A nanobody on a DUF91 domain: eighteen rounds of paired replacements

The target is a DUF91 domain-containing protein from Campylobacter, and the sequence used here may be only one domain of it. The surface the binder covers is mostly strand, bordered by loops. It is chemically mixed: greasy side chains lie between acidic ones, with basic residues at the loop edge. A binder here must therefore cover hydrophobic patches and also satisfy charges. The binder is a nanobody, which meets this surface with its second and third binding loops, CDR2 and CDR3.

Everything below is computed, not measured: the structures come from a prediction model, and its interface score, not an assay, decides each outcome. Whether any of these designs really binds is unknown.

Target sequence: MNRLLKIDKLIKQRTDKIITCSELNKELVFECNGILFTLIKVDDKTNILLNNQDIRCDYIITSNNTNEIALFIELKGSDISHAFRQIQTMKDRFSKEYLKVYGAIIYSGSPFRTIIQNSIQKAKKSGFKNVFVNRSSLVLKYIKNEIKK
Starting nanobody: QVQLQESGGGLVQAGGSLRLSCAASGRTFRDYMMGWFRQAPGKEREFVATVTRIGSYAVYADFVKGRFTLSRDNAKNMVYLQMNSLKPEDTAVYYCGANSDLTGYFRAEDYDYWGQGTQVTVSS

The predicted pose of the binder on its target:
């Protein structure tokens, strides 16, 4: 079992149906497609895996009973560049435990498309399988051992 | 704490339509997934549909098959169930439920608060 699943107080949801997480007017929905996944909220100063000063993302979805998939999720910020740094920092800290690492960023502003595209390419070169970026809401699916739109 | 009040039920002929409303009182309405269940005489409450807290995604029971549409208006604290192509087997008391539990949403026990119900009767 990976380190993230050992801290029960961080776990918000464990299901094989759908996982939802939201902040303000932004929402991510993840269709588990019959596979057990766990939603972890990353924002508590009692989180023993992180220091209070560490840059962090909002949520993590990870596969149960396997070290196969982690999805690092950022909802709160409107600064796209900072959001990419948030998920990158989480990946660098935890990715040794996962075969496939993904990112998701849900934003509310109007960043330039070229900034988003360049940042996605940079993240893929650093080891993300994919990073999904969408305004206001995002639906992702677990299909054939991968996370897809 | 949230209080829920359903409305919009009534008698309708098969093939007809009804729009159910659920009014919520309280400033925490946005914290709940909002669902509809129904109960026919002698049966347990049956899941119909639920909508996420923001309203961006809805889940429907298989028996609705695109006949029902669930939406919410967080500015007005309202949930709406548009029911089209109604059949006699849709006859039931319809209940609005509020769910703060992240571990499930298909079962009646996943919902913390309920309205009093509104009767829908579909005649053949």
């Amino acid at each position: 079992m990976n380190r993230l699943l050992k801290i029960d107080k961080l776990i918000k949801q464990r299901t094989d149906k759908i996982i939802t997480c939201s902040e303000l007017n932004k929402e991510l929905v993840f269709e588990c497609n019959g596979i057990l996944f766990t939603l972890i909220k990353v924002d508590d100063k009692t989180n023993i895996l992180l220091n209070n000063q560490d840059i962090r993302c909002d949520y993590i979805i990870t596969s149960n009973n396997t070290n196969e998939i982690a999805l690092f999720i950022e909802l709160k910020g409107s600064d796209i560049s900072h959001a990419f740094r948030q998920i990158q920092t989480m990946k660098d800290r935890f990715s040794k435990e996962y075969l496939k690492v993904y990112g998701a960023i849900i934003y509310s502003g109007s960043p330039f498309r070229t900034i988003i595209q360049n940042s996605i390419q940079k993240a893929k070169k650093s080891g993300f399988k994919n990073v999904f970026v969408n305004r206001s809401s995002l639906v992702l699916k677990y299909i054939k051992n991968e996370i897809k739109k | 704490q949230v209080q829920l009040q359903e409305s919009g039920g009534g008698l309708v002929q098969a093939g007809g339509s009804l729009r159910l409303s659920c009014a919520a009182s309280g400033r925490t309405f946005r914290d709940y997934m909002m669902g509809w269940f129904r109960q026919a005489p002698g049966k347990e409450r049956e899941f119909v549909a639920t909508v996420t807290r923001i309203g961006s995604y809805a889940v429907y029971a298989d028996f609705v098959k695109g006949r029902f549409t669930l939406s919410r208006d967080n500015a007005k604290n309202m949930v709406y169930l548009q029911m089209n192509s109604l059949k006699p087997e849709d006859t039931a008391v319809y209940y609005c439920g509020a769910n703060s539990d992240l571990t499930g949403y298909f079962r009646a026990e996943d919902y913390d608060y309920w309205g009093q119900g509104t009767q829908v009767t579909v005649s053949s």

Residues are numbered sequentially along each chain, not by an antibody scheme. In the starting model, the binder's CDR2 lies along target residues Asn25, Lys26, Glu27, Val29, Glu31 and Val139, while its CDR3 reaches Gln13, Lys17 and Ile18. Each round makes two replacements in the incumbent, the best design so far, and a variant becomes the new incumbent only if it is predicted to be better.

1. The replacements are Thr52Leu in CDR2 and Leu102Phe in CDR3. Thr52 hydrogen-bonds to target Glu27 and lies against it; Leu102 makes a backbone hydrogen bond to target Gln13. The round ends in a predicted loss, and the incumbent stays. The variant's pose is too uncertain to read new contacts from. One likely factor is that leucine, being nonpolar, cannot replace threonine's hydrogen bond to the acidic Glu27.

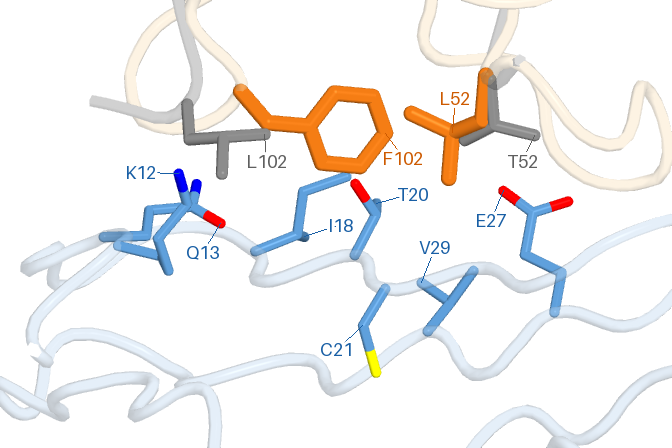
Thr52Leu and Leu102Phe laid onto the earlier design's pose, near target Gln13, Thr20 and Glu27; old side chains are gray, new ones orange and target residues blue. Throughout, dashed lines are the polar contacts of just the one model drawn; some don't hold up in repeat predictions, and the text doesn't count them.

2. Arg53Leu in CDR2 is paired with Leu102Asn in CDR3. Arg53 only grazes target Ser22 and Glu27 at this stage, and Leu102 has its backbone bond to Gln13. The prediction is level with the incumbent, which is kept. No dependable pose emerges, so the contacts cannot say whether the two changes are both neutral or offset each other.

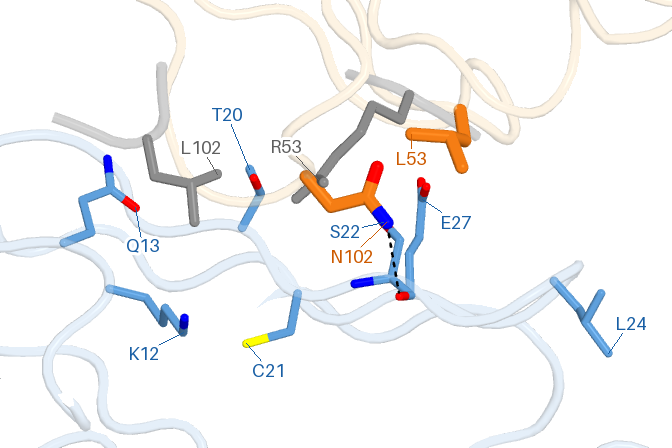
Arg53Leu and Leu102Asn, with target Gln13, Thr20, Ser22 and Glu27.

3. Thr52Asn and Leu102Met return to two positions already tried. The incumbent still has Thr52 bonded to Glu27 and Leu102 held to Gln13 through its backbone. The result is a predicted loss, and the incumbent remains. Again the model is unsure of the pose. Asparagine is polar, so polarity alone does not seem to be enough at position 52, although Leu102Met may share the blame.

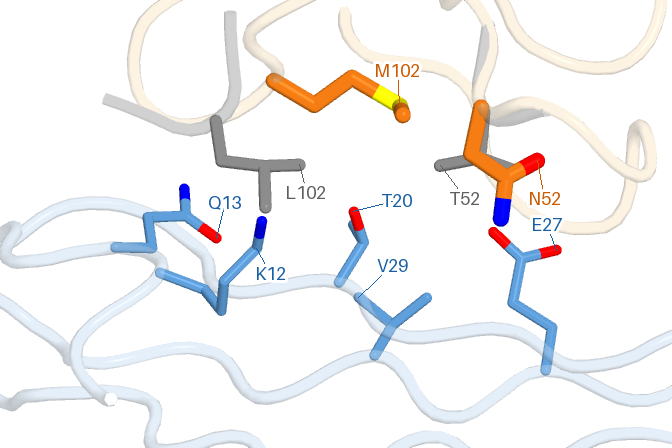
Thr52Asn and Leu102Met laid onto the earlier design's pose, near target Gln13, Thr20 and Glu27.

4. Both replacements fall in CDR3: Asp101Ser and Phe106Asn. Asp101 has no steady target contact, while Phe106 rests on target Lys17. This is a large predicted gain, and the pair becomes the incumbent. Neither new side chain makes a steady contact of its own. The changes appear nearby instead: Arg53 now hydrogen-bonds to target Thr20, and Leu102 pairs with Thr20 backbone to backbone, while Thr52 no longer lies against Glu27. Removing a bulky aromatic may let the loop settle closer, but the two edits are not separated.

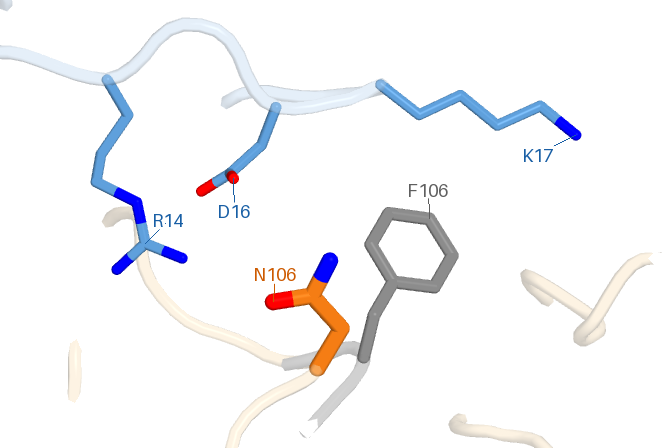
Phe106Asn, with target Arg14, Asp16 and Lys17.

5. Ile54Tyr in CDR2 joins Tyr105Arg in CDR3. Ile54 covers Asn25 and Glu27 and makes a backbone bond to Glu27; Tyr105 covers Lys17 and Ile18. The model predicts a loss, so both edits are dropped. Tyr54 keeps its predecessor's contacts and adds Ser22. Arg105 hydrogen-bonds to the backbone of Arg14 but gives up the packing on Lys17 and Ile18, a plausible cost because arginine has no aromatic ring to cover the isoleucine. Met33 gains contact with Thr20, and Gly104 gains a backbone pairing with Ile18.

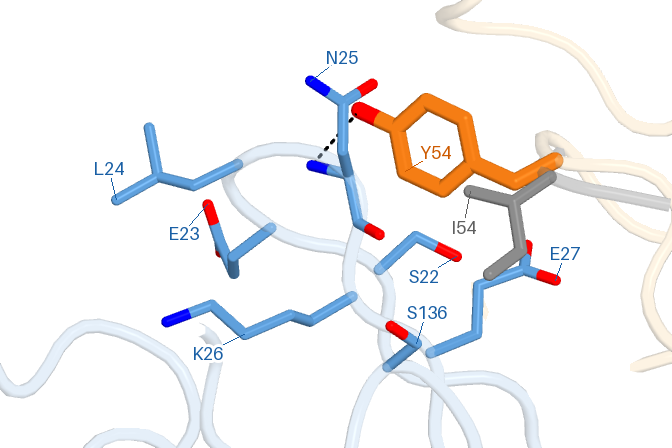
Ile54Tyr, with target Ser22, Asn25, Lys26 and Glu27.

6. Ser56Gly is combined with Tyr105Phe. Ser56 bonds to Glu27 through both its side chain and its backbone, and Tyr105 sits against Lys17 and Ile18. The outcome is a large predicted loss, and the incumbent stands. Gly56 keeps no steady target contact, while Phe105 moves onto Thr20. Glycine has no side chain with which to answer Glu27, which probably contributes.

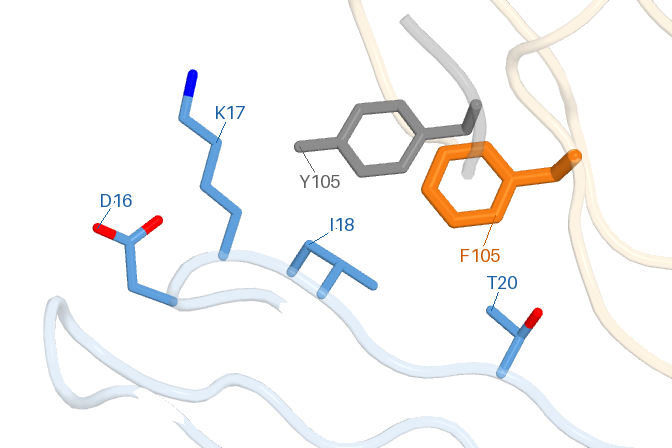
Tyr105Phe, with target Asp16, Lys17, Ile18 and Thr20.

7. Gly55His and Asp110Gln come next. Gly55 makes only marginal contact with Glu27, and Asp110 has no steady contact. Again the predicted loss is large, and neither edit is kept. His55 actually gains interactions: a backbone bond to Glu27, plus a hydrogen bond to Ser137 and packing against it. Ser56 loses its backbone bond to Glu27, and Gln110 touches nothing steadily. The listed contacts do not account for so large a drop.

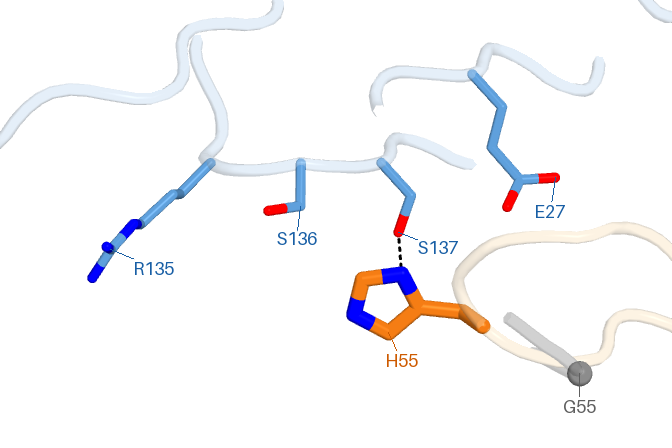
Gly55His, with the old binder laid onto the new pose, near target Glu27, Ser136 and Ser137.

8. Ser56Asp is tested with Arg107Lys. Ser56 makes its two bonds to Glu27; Arg107 has no steady target contact. A large loss is predicted, leaving the incumbent in place. The variant has no trustworthy pose. Aspartate would bring a negative charge towards the negative Glu27, so repulsion is a reasonable inference.

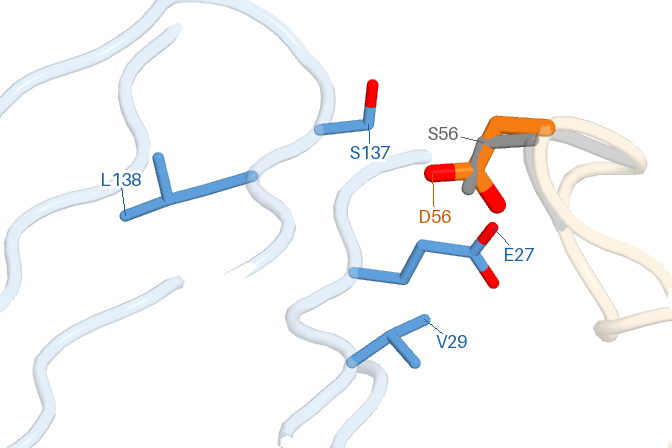
Ser56Asp laid onto the earlier design's pose, near target Glu27, Val29 and Ser137.

9. Here Thr52Gln accompanies Arg107Asp. Thr52 is hydrogen-bonded to Glu27, and Arg107 is free of steady contacts. The design falls far behind in the prediction, and the incumbent is retained. Its binding pose is unresolved. Glutamine can also hydrogen-bond, so its extra length may be what suits this position poorly, though the charge reversal at 107 could matter as well.

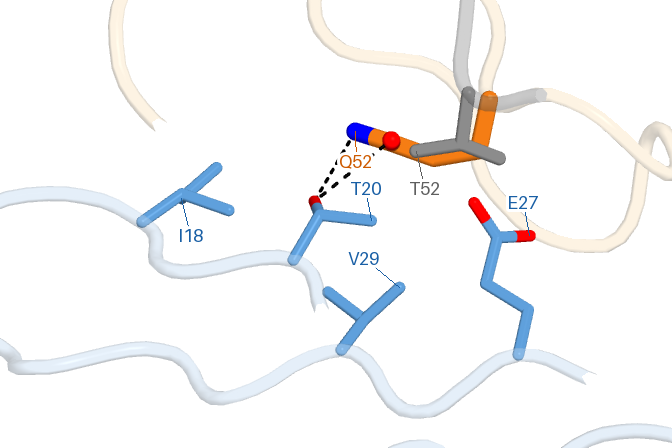
Thr52Gln, with target Ile18, Thr20, Glu27 and Val29.

10. Two neighbors in CDR2 change to branched, nonpolar residues: Thr52Ile and Gly55Val. The old Thr52 bonds to Glu27, which Gly55 scarcely reaches. A loss is predicted, and the incumbent is unchanged. The whole pose shifts. Ile52 rests on Glu27, and Val55 gains a backbone bond to Glu27 and packing on Val139. Asp62 forms a salt bridge with Lys17, but Arg53 gives up Thr20 for the backbone of Leu24, and the backbone bonds of Arg53 and Ser56 to Glu27 disappear. Isoleucine cannot restore threonine's hydrogen bond, which may be part of the cost.

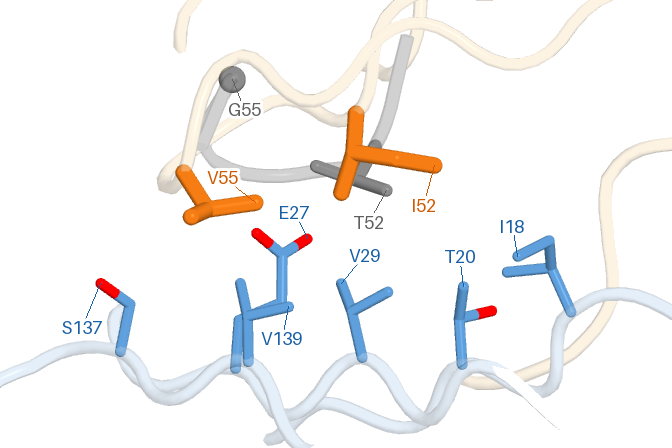
Thr52Ile and Gly55Val, with target Thr20, Glu27, Ser137 and Val139.

11. Arg53Pro is paired with Tyr105Phe. Arg53 now hydrogen-bonds to Thr20 and makes a backbone bond to Glu27; Tyr105 covers Lys17 and Ile18. The prediction is a large loss, and the pair is discarded. Pro53 touches Ser22 but keeps neither of arginine's bonds, and Leu102 loses a backbone bond to Thr20. Phe105 retains the tyrosine's packing. Proline's inability to replace the arginine side chain's hydrogen bond is a likely contributor.

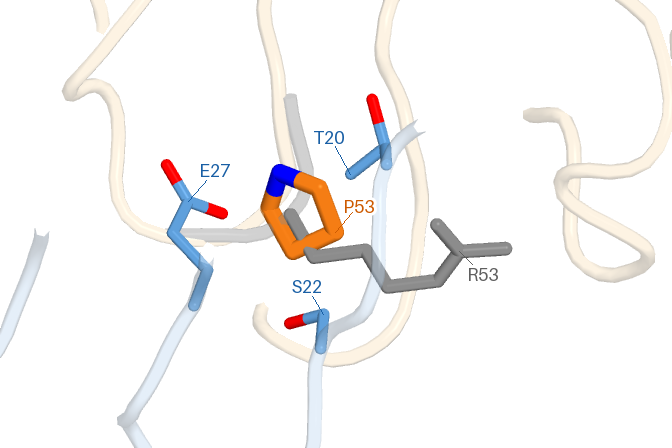
Arg53Pro, with target Thr20, Ser22 and Glu27.

12. Tyr57Arg in CDR2 meets Thr103Val in CDR3. Tyr57 covers Val29 and Val139 and both packs against and hydrogen-bonds to Glu31; Thr103 leans on Ile19. The round brings a predicted loss, and the incumbent holds. Arg57 forms a salt bridge with Glu31 and still covers Val29, but it loses Val139. Val103 widens its contact to Gln13 and Thr15. A charge for Glu31 may not make up for the missing aromatic surface over Val139.

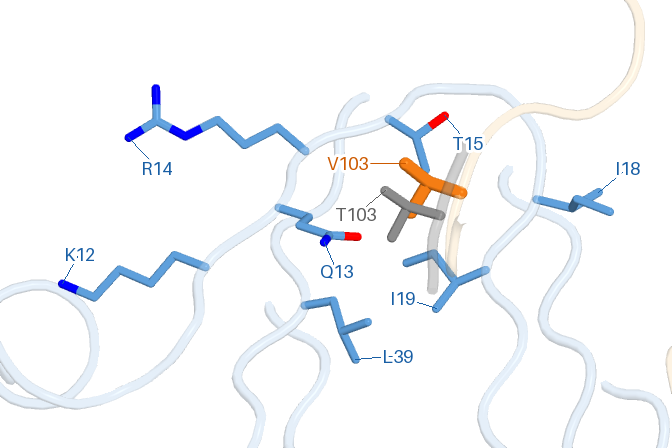
Thr103Val, with target Gln13, Thr15, Ile19 and Leu39.

13. Tyr57Arg appears again, this time with Arg53Lys. Arg53 has its bonds to Thr20 and Glu27, and Tyr57 its contacts with Val29, Glu31 and Val139. This version is predicted to be much worse, so nothing carries forward. The model offers no settled pose. Lysine keeps arginine's positive charge, which suggests that charge alone is not what position 53 supplies, but the change at 57 clouds the reading.

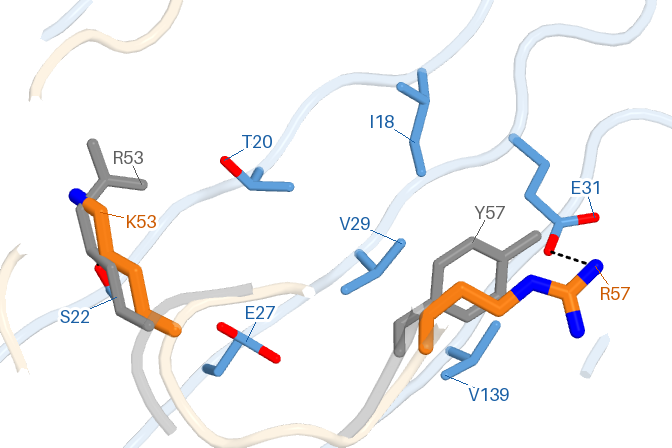
Tyr57Arg and Arg53Lys, with target Thr20, Glu27, Glu31 and Val139.

14. Gly55Trp and Tyr57Asn exchange a tiny residue for a very large one and an aromatic for a small amide. Gly55 only brushes Glu27, while Tyr57 covers the two valines and bonds to Glu31. A large loss is predicted, and the incumbent survives. The pose is unclear. Asparagine is too small and polar to cover Val29 and Val139 as tyrosine does, which fits the result, though tryptophan may also be at fault.

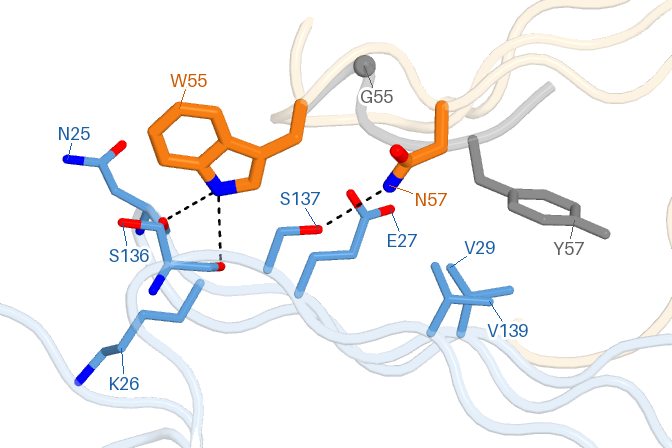
Tyr57Asn and Gly55Trp, with target Glu27, Val29, Ser137 and Val139.

15. Leu102Asn returns, now with Arg107Lys, in the setting created by Ser101 and Asn106. Leu102 is bonded to Thr20 through its backbone and packs against Leu39; Arg107 has no steady contact. The model predicts a gain, and both replacements join the incumbent. Asn102 keeps the backbone pairing with Thr20 and the contact with Leu39, and its side chain adds hydrogen bonds to Thr20's backbone and to Lys41. Lys107 comes only lightly near Lys17. A polar amide among these partners is a likely source of the improvement, though the pair was not split.

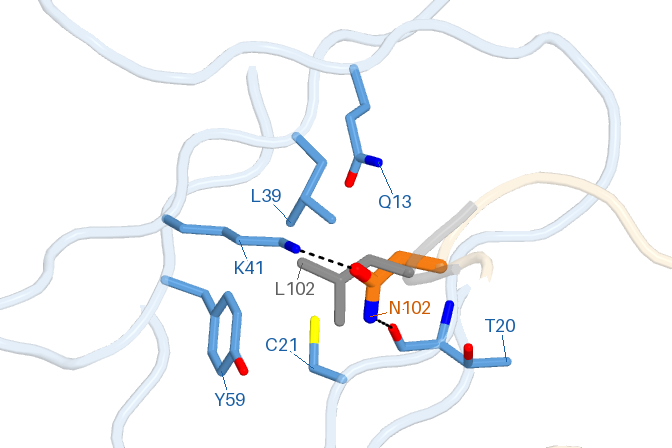
Leu102Asn, with target Thr20, Leu39 and Lys41.

16. Ile54Tyr is tried again, now beside Thr103Asp. Ile54 packs against Asn25, Lys26 and Glu27 and has its backbone bond to Glu27; Thr103 rests on Gln13 and Thr15. The pair suffers a large predicted loss, and the incumbent stays. With no firm pose, the contacts offer no explanation, and the two edits cannot be told apart.

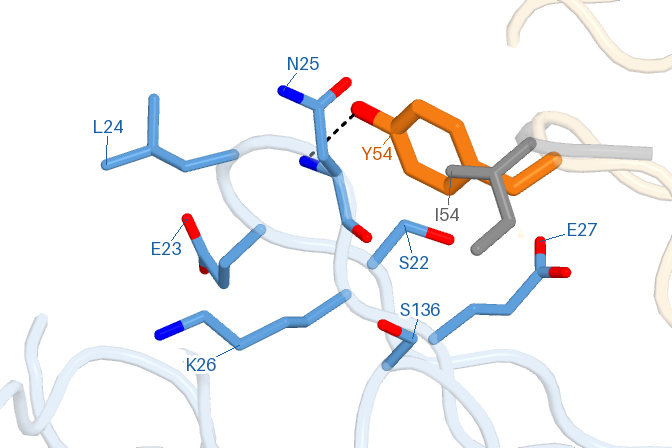
Ile54Tyr, with target Ser22, Asn25, Lys26 and Glu27.

17. Asn102Asp and Lys107Arg revisit the two newest residues. Asn102 bonds to Thr20 and Lys41 and packs on Leu39; Lys107 has slight contact with Lys17. The prediction drops sharply, and the incumbent is kept. Asp102 retains its backbone bonds to Thr20 and its place on Leu39, but the side-chain bonds to Thr20 and Lys41 are gone. Arg107 lies near the like-charged Arg14, Asn106 loses a hydrogen bond to Lys17, and Thr103 gains Ile19. Losing the amide's hydrogen bonds probably hurts, but may not explain the full size of the drop.

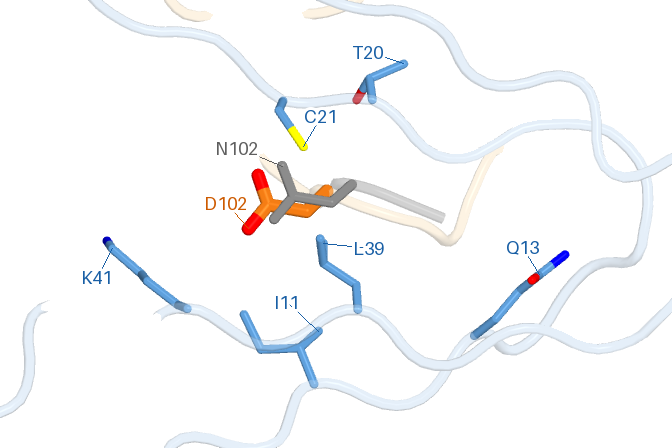
Asn102Asp, with target Thr20, Leu39 and Lys41.

18. Asp31Ser, in CDR1, is joined by Gly104Arg in CDR3. Neither old residue has a steady target contact. A gain is predicted, and both replacements are adopted. Ser31 still makes no steady contact. Arg104 packs against target Arg14 despite their like charges, and Asn106 loses its bond to Lys17. The added packing may outweigh the repulsion, but the contribution of Ser31 is unresolved.

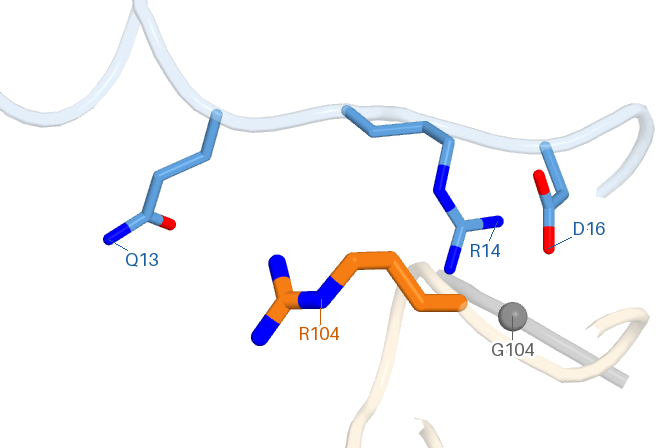
Gly104Arg, with target Gln13, Arg14 and Asp16.

The last incumbent is the best design overall, with a large predicted gain over the start. It carries six replacements: Asp31Ser, Asp101Ser, Leu102Asn, Gly104Arg, Phe106Asn and Arg107Lys.

Final nanobody: QVQLQESGGGLVQAGGSLRLSCAASGRTFRSYMMGWFRQAPGKEREFVATVTRIGSYAVYADFVKGRFTLSRDNAKNMVYLQMNSLKPEDTAVYYCGANSSNTRYNKAEDYDYWGQGTQVTVSS

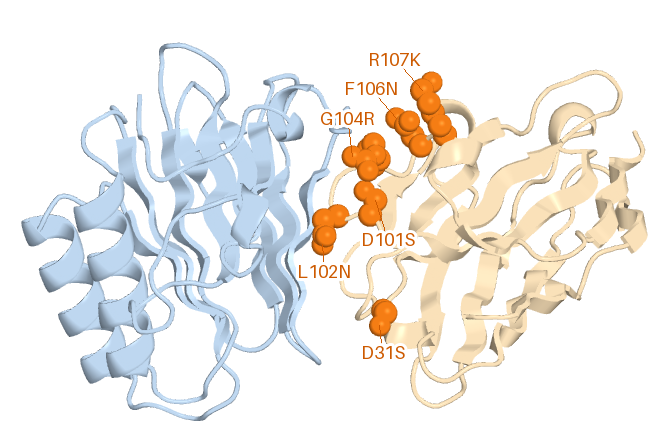
The whole final complex, with the target pale blue, the binder pale orange and the side chains that differ from the start shown as orange spheres.

What does this target want from a binder? The predictions favor a CDR2 that answers Glu27 with small hydroxyl side chains. Thr52 and Ser56 both hydrogen-bond to it, and every substitute tried lost: leucine, asparagine, glutamine and isoleucine at 52, glycine and aspartate at 56. A negative charge facing Glu27 looks especially unwise. Position 57 favors tyrosine, which covers Ile18, Val29 and Val139 while bonding to Glu31; arginine and asparagine both fared worse. Ile54 is best left alone, as tyrosine lost twice, and so is Gly55, where histidine, valine and tryptophan all failed to help. Arg53 matters more once it reaches Thr20: leucine was neutral before that, whereas proline and lysine came with large losses after it.

In CDR3, the predictions favor asparagine at 102, where it can reach Thr20 and Lys41, but only in the reshaped loop; the same residue brought no gain at first. Tyr105 is worth keeping for its contacts with Asp16, Lys17 and Ile18. Asn106, which bonds to Arg14 and Asp16 in the final model, looks better than a bulky phenylalanine, and Arg104 is tolerated beside Arg14.

Every round changed two residues, so these lessons are strongest where a position lost repeatedly with different partners, as at 52 and 57. They are weakest for Ser31, Ser101 and Lys107, whose own contributions were never isolated.